# Reshaping a nanobody against an SMI1/KNR4 family protein

The target, an SMI1/KNR4 family protein from Alphaproteobacteria: MEATGDWSSIEDAMGVAFPDDFKRFIGIYGSGVIGEFLTILNPFSTRPELNLPKQSRRQLDVLLALQDTFGEQIPFKLHPIKGGLLPVGITDNGDVIHWLTSGGAADWTIVVNEARSPDYEHFACCLTQFIEGVIERSIRCRAFPLSIFQALPAFRSL

The starting nanobody: EVQLVESGGGVVQPGGSLRLSCAASGFDSDYVLMYWYRQAAGIERELIASIYDKSYIRYVDSVKGRFTISRDNSENTMYLQMNSLRAEDTGLYYCAATLLEDYSSSPKYWGQGTLVTVSS

Computed backbone of the complex, before any changes:
Amino acid sequence: MEATGDWSSIEDAMGVAFPDDFKRFIGIYGSGVIGEFLTILNPFSTRPELNLPKQSRRQLDVLLALQDTFGEQIPFKLHPIKGGLLPVGITDNGDVIHWLTSGGAADWTIVVNEARSPDYEHFACCLTQFIEGVIERSIRCRAFPLSIFQALPAFRSL
Amino acid sequence: EVQLVESGGGVVQPGGSLRLSCAASGFDSDYVLMYWYRQAAGIERELIASIYDKSYIRYVDSVKGRFTISRDNSENTMYLQMNSLRAEDTGLYYCAATLLEDYSSSPKYWGQGTLVTVSS
């Protein structure tokens, strides 16, 4: 479940303060998958593929490598650069959900990078509003299949 | 020791399909970015596709929509499905890899290559 842990220690290590909505989400749900599709990374997970510090570093290192090998122009800074992208979720199709860490934690918004291209889509909302919006279909994320949340999605603990 | 071994090359007519495999060993699949490169006679190797797990899949424009890269991490194998092959796809196809802890602008590890010939 991994729903509790030392937020101060994680925040110090990563040089950020996490948004309160994210802390509440992790405190309620721990590690898990929404609708068998969307995984939210958890700072307290003991599984490296679910652990936010470890997995976020892997994802950002891939972006740096793609910049070098494909000459991609990434239109965002990357954490730990101030205001950079910080991965927080991964889909079953391999899309990556990032915070855009501009301003304080309460101001962070969402950027999604689809798996198969250097396309980024920005959503002017916090993480839990994004999750609710895609489930209720009030937010349309181009990377997500139209059918993915047709029924009420279940959360499956990991 | 990192080893990359390609297979699946051969002779095919224009419009045909081939599936290349790259068997990999000597690294943790969670920490590697993998690539396909190709080299036509008299030309420098060119990057054609990359993949990290199932994220960050990239293709050069000349193969988009025709080639599909994928990985099977349980078998530590990367694949390249090549459809709608053209004469200009002829060349030696290389599997390559970069370890994320020690990445650089060029892949550090290379296979021996597998030959693809597209001809009537």

The site centres on a target helix whose nonpolar face, including V62, A65, L66 and F70, is flanked by charged R58 and E72. Alongside runs a target loop containing A115 to P118. Numbering is sequential along each chain and follows no antibody scheme. All structures and outcomes here are computed predictions, unverified by experiment. The starting nanobody serves as the current lead until a variant improves on it.

## 1. R58->M

The predicted binding outcome for R58->M in CDR2, compared with the current lead, is a loss. Binder R58 lies against target L66 and F70, forms a salt bridge with E72 and hydrogen-bonds to the backbone of A115 and S117. Methionine cannot reproduce those polar links, which may explain why the variant has no reliable modelled placement.

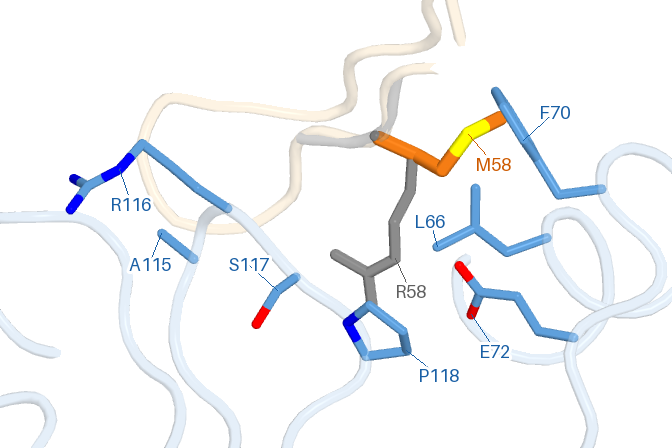
R58->M overlaid on the earlier design's pose, with the old side chain gray, the new one orange and target residues, including F70 and E72, blue. Here and below, any dashes link polar atoms that lie close in one sampled model; the text counts only contacts that most of the models share.

## 2. L33->P

What L33->P does to predicted binding is weaken it greatly. This CDR1 leucine only grazes target V62 and A65, yet with proline no convincing complex emerges. Proline restricts the backbone and removes an amide hydrogen, so it may distort the binder itself.

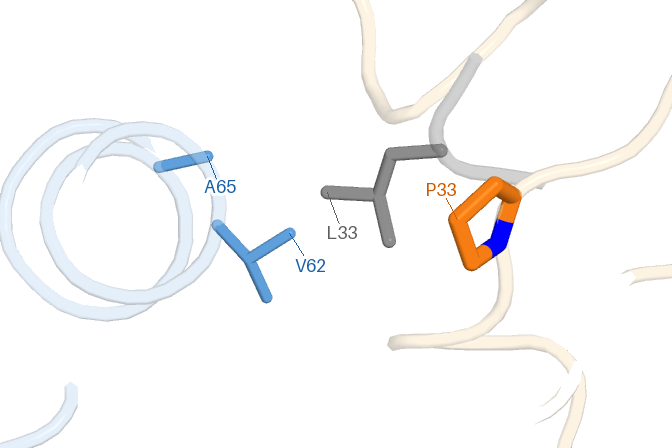
L33->P beside target V62 and A65.

## 3. Y52->K + Y59->E

Against the target, the Y52->K + Y59->E variant is predicted to perform far worse than the current lead. In CDR2, Y52 rests on target V62, while binder Y59 skims target F70. The variant's placement is uncertain. Charges probably suit these nonpolar neighbours poorly, but neither substitution can be blamed alone.

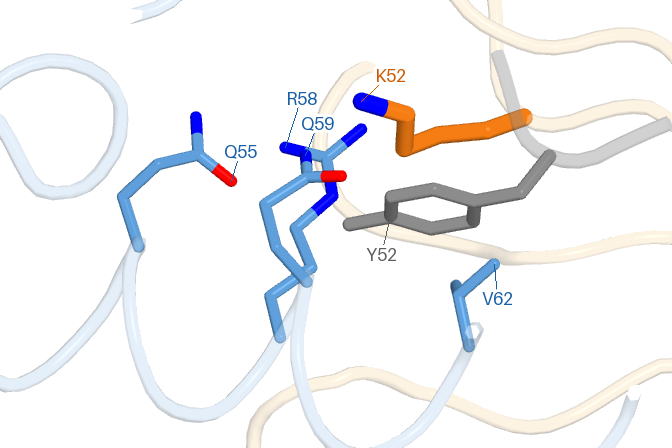
Y52->K near target Q59 and V62.

## 4. D30->W + E101->D

Relative to the current lead, the computed outcome for D30->W + E101->D is a gain. In CDR1, D30 hardly reaches target R58, whereas the broad tryptophan ring lies against target P48 and E49. In CDR3, E101 has no lasting partner, but the shorter aspartate forms a salt bridge with target R58.

Either new contact could outweigh the losses elsewhere, which include the packing of binder Y103 against target L64 and A65. Both substitutions are carried forward.

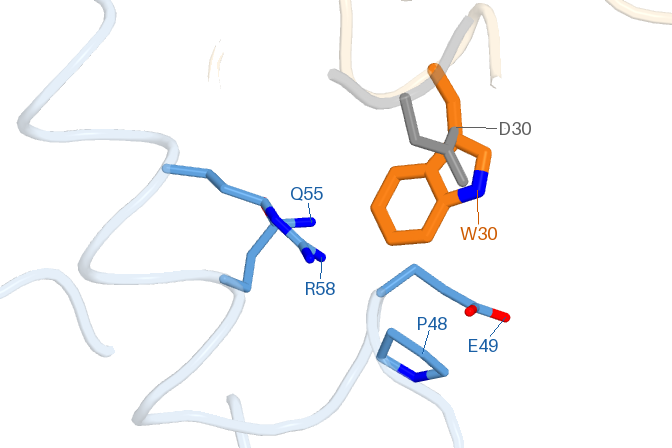
D30->W with target P48, E49 and R58.

## 5. Y56->D

The modelled effect of Y56->D is to weaken binding sharply. This CDR2 tyrosine nestles among target V62, L63, L66 and V96 and hydrogen-bonds to target Q59. With aspartate, no dependable binding arrangement appears, plausibly because a small charged group neither fills this hydrophobic hollow nor sheds its water readily.

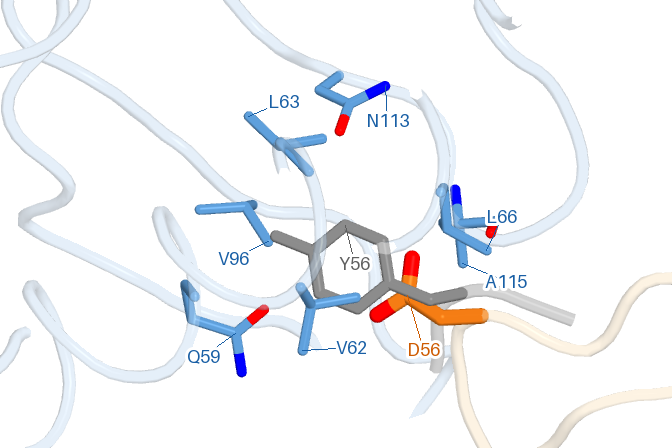
Y56->D among target Q59, V62, L66 and V96.

## 6. L33->F + Y56->R

The L33->F + Y56->R variant is expected to perform far worse than the current lead, in which binder L33 now touches target V62 and binder Y56 fills the hollow. The new side chains cannot be placed reliably. Burying arginine's charge could be costly, as could extra bulk at binder position 33, and this trial alone cannot separate the two.

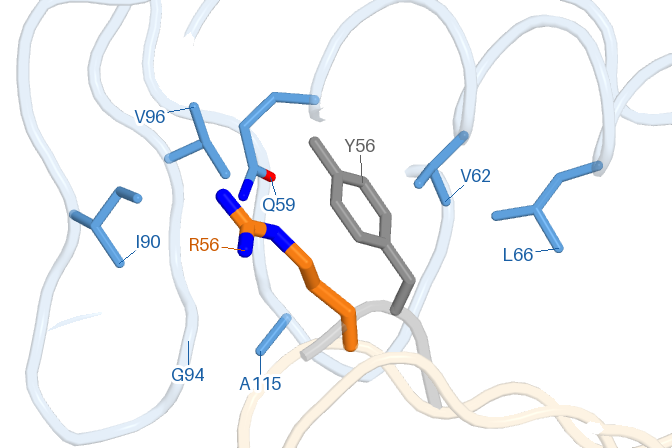
Y56->R overlaid on the earlier design's pose, near target V62, L66 and V96.

## 7. L33->F

For L33->F alone, the predicted outcome against the current lead is a gain. Leucine meets target V62, while the larger ring reaches target A65 and L66, probably covering the helix better. Binder Y56 also trades its hydrogen bond to target Q59 for one to target N113, and binder S55 bonds to the backbone of target N93.

F33 joins the current lead. Its success points to Y56->R as the damaging substitution in trial 6.

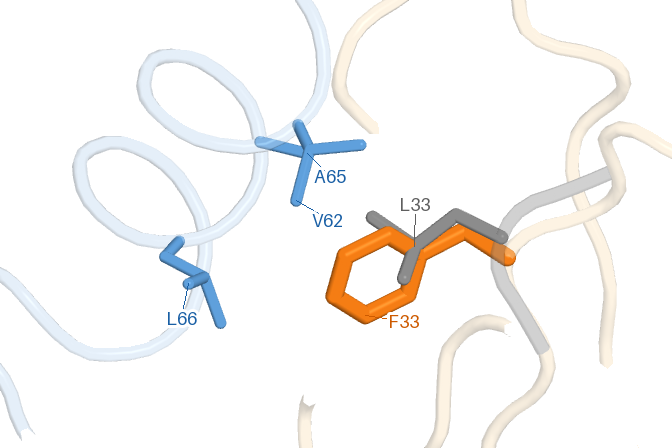
L33->F with target V62, A65 and L66.

## 8. S105->L

What S105->L does to computed binding is leave it about as it is. The CDR3 serine hydrogen-bonds to target D68, whereas leucine leans on target L64 and A65. The exchange of a polar contact for a nonpolar one appears roughly even, and the substitution is not kept.

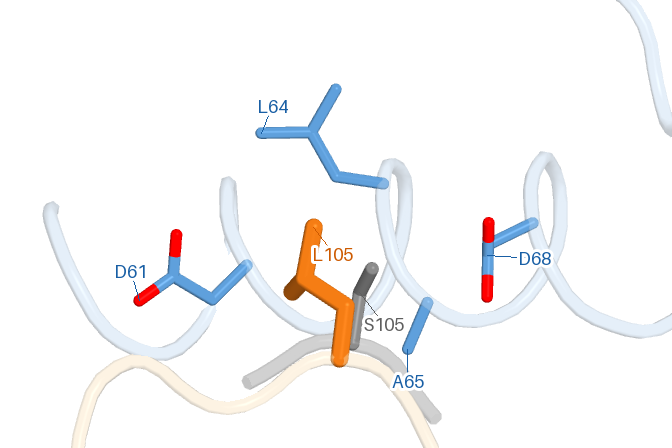
S105->L beside target L64, A65 and D68.

## 9. Y31->F + D101->T

In the model, the Y31->F + D101->T variant performs far worse than the current lead. The CDR1 ring still lies against target R58 but, without its hydroxyl, loses the hydrogen bond to it. Threonine in CDR3 forfeits the salt bridge to the same arginine. Depriving that charge of both partners probably explains the drop, though each substitution's share is unknown.

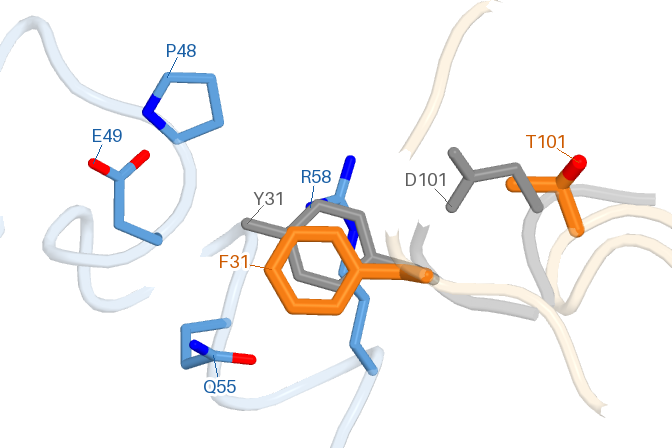
Y31->F + D101->T around target Q55 and R58.

## 10. R58->I + D101->Y

Set against the current lead, the predicted outcome for R58->I + D101->Y is a large loss. The pair removes the charges that link binder R58 to target E72 and binder D101 to target R58. No trustworthy complex results, which suggests that charge pairing around the helix helps position the nanobody.

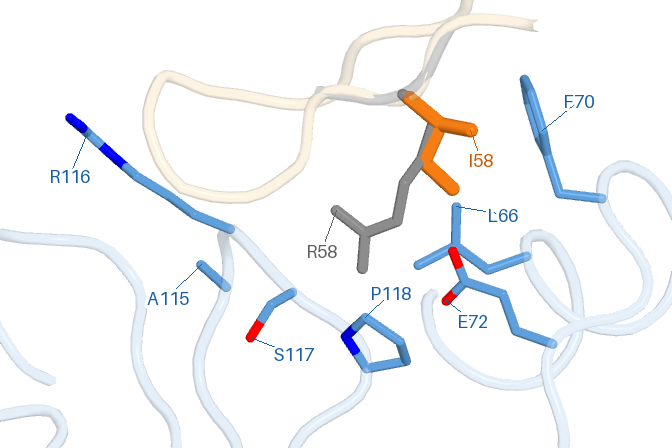
R58->I overlaid on the earlier design's pose, near target F70, E72 and A115.

## 11. S50->G + R58->E

The expected effect of S50->G + R58->E, both in CDR2, is to weaken binding. Glycine gives up most of serine's contact with target F70. Glutamate still lies along target L66 and F70, but brings a negative charge close to target E72, where arginine offers a positive one. Repulsion and poorer packing may both contribute.

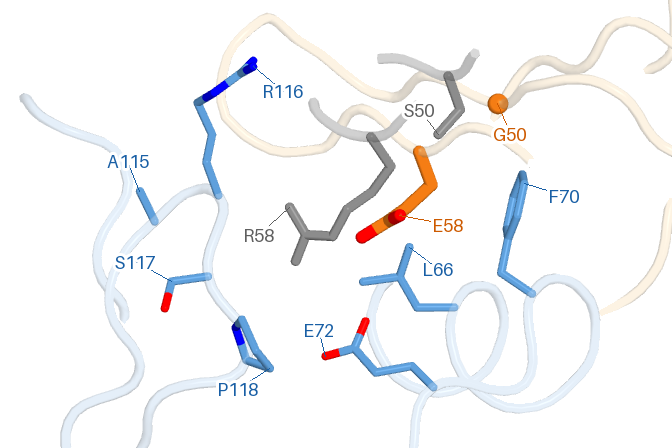
S50->G + R58->E with target L66, F70 and E72.

## 12. Y52->V

Against the target, the Y52->V variant is predicted to fare worse than the current lead. Tyrosine rests on target V62, which the shorter valine scarcely reaches, and binder S55 loses its bond to target N93. Hydrophobic character without sufficient reach seems inadequate here.

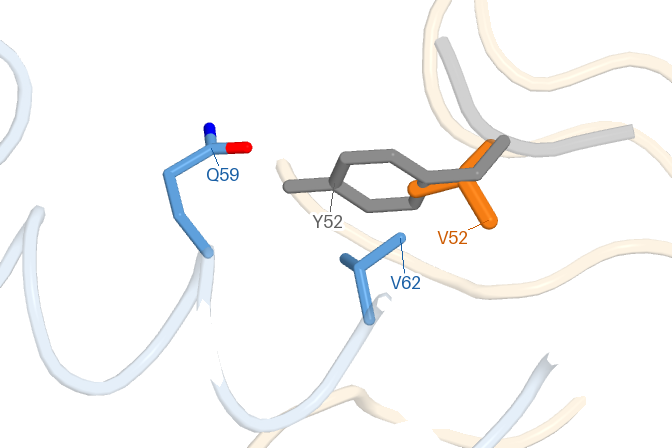
Y52->V beside target Q59 and V62.

## 13. Y59->K

The computed outcome for Y59->K, relative to the current lead, is a large loss. Tyrosine and lysine alike only brush target F70. Other contacts come and go, with binder Y35 leaving target T69, but they do not explain so steep a drop. The tyrosine may support the nanobody's own structure.

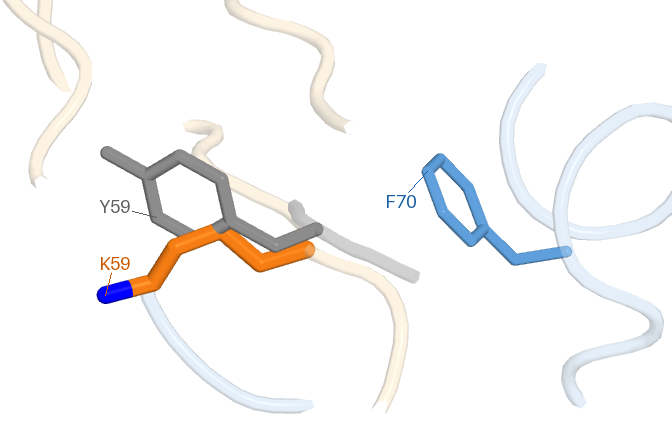
Y59->K near target F70.

## 14. Y56->N + D101->E

What Y56->N + D101->E does to predicted binding is weaken it severely. Asparagine keeps contact with target V62 but loses tyrosine's packing against target L66 and A115 and its bond to N113. Glutamate, as in the starting design, finds no stable partner despite having aspartate's charge. Side-chain geometry probably matters at both positions, although their effects are not separated.

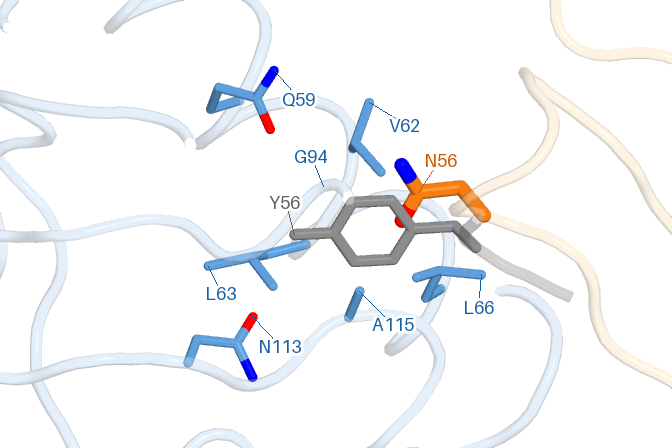
Y56->N among target V62, L66, N113 and A115.

## 15. S105->G

The S105->G variant is predicted to perform better than the current lead. Glycine gives up serine's hydrogen bond to target D68, and the gains appear elsewhere. Binder L100 meets target V62, binder Y103 meets target D61, and binder Y56 bonds to the backbone of target G94. Since leucine also loses the serine bond but brings no benefit, glycine's small size or flexibility may let CDR3 settle more closely. The substitution is kept.

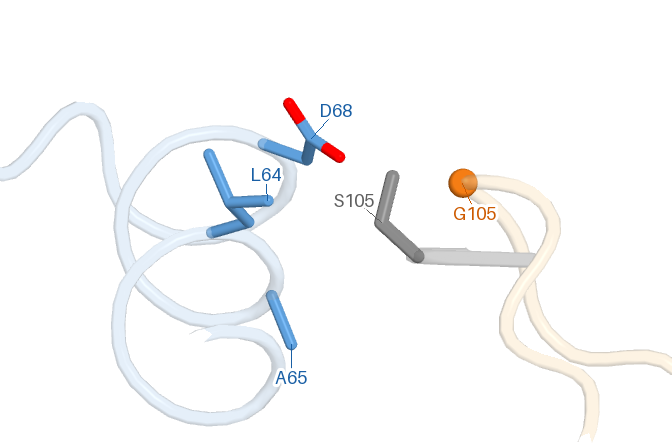
S105->G beside target L64, A65 and D68.

## The resulting design and what the target favors

The best design carries D30->W + L33->F + E101->D + S105->G and is predicted to bind far better than the starting nanobody, with a confidently modelled interface.

Its sequence: EVQLVESGGGVVQPGGSLRLSCAASGFDSWYVFMYWYRQAAGIERELIASIYDKSYIRYVDSVKGRFTISRDNSENTMYLQMNSLRAEDTGLYYCAATLLDDYSGSPKYWGQGTLVTVSS

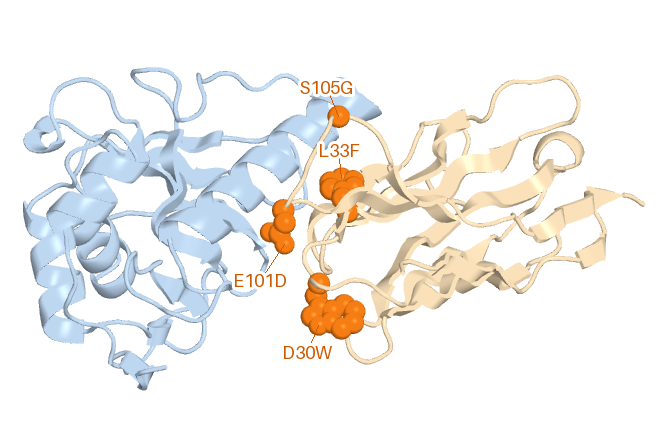
The whole final complex, with the target pale blue, the binder pale orange and the side chains that differ from the start as orange spheres.

The predictions favor aromatic cover for the target's nonpolar helix face, supplied by binder F33, Y52 and especially Y56, which combines packing with hydrogen bonding. They also favor complementary charges at either end, with binder R58 facing target E72 and binder D101 facing target R58. Binder W30 extends the interface to target P48 and E49, though its benefit is seen only together with D101. At binder position 105, glycine is preferred to serine or leucine.

On the binder, the predictions argue against a charge at 56, proline at 33, a short side chain such as valine at 52, and replacing the arginine at 58. Y31 and D101 are best kept, on the evidence of combined substitutions, and so is Y59, despite its slight contact with the target.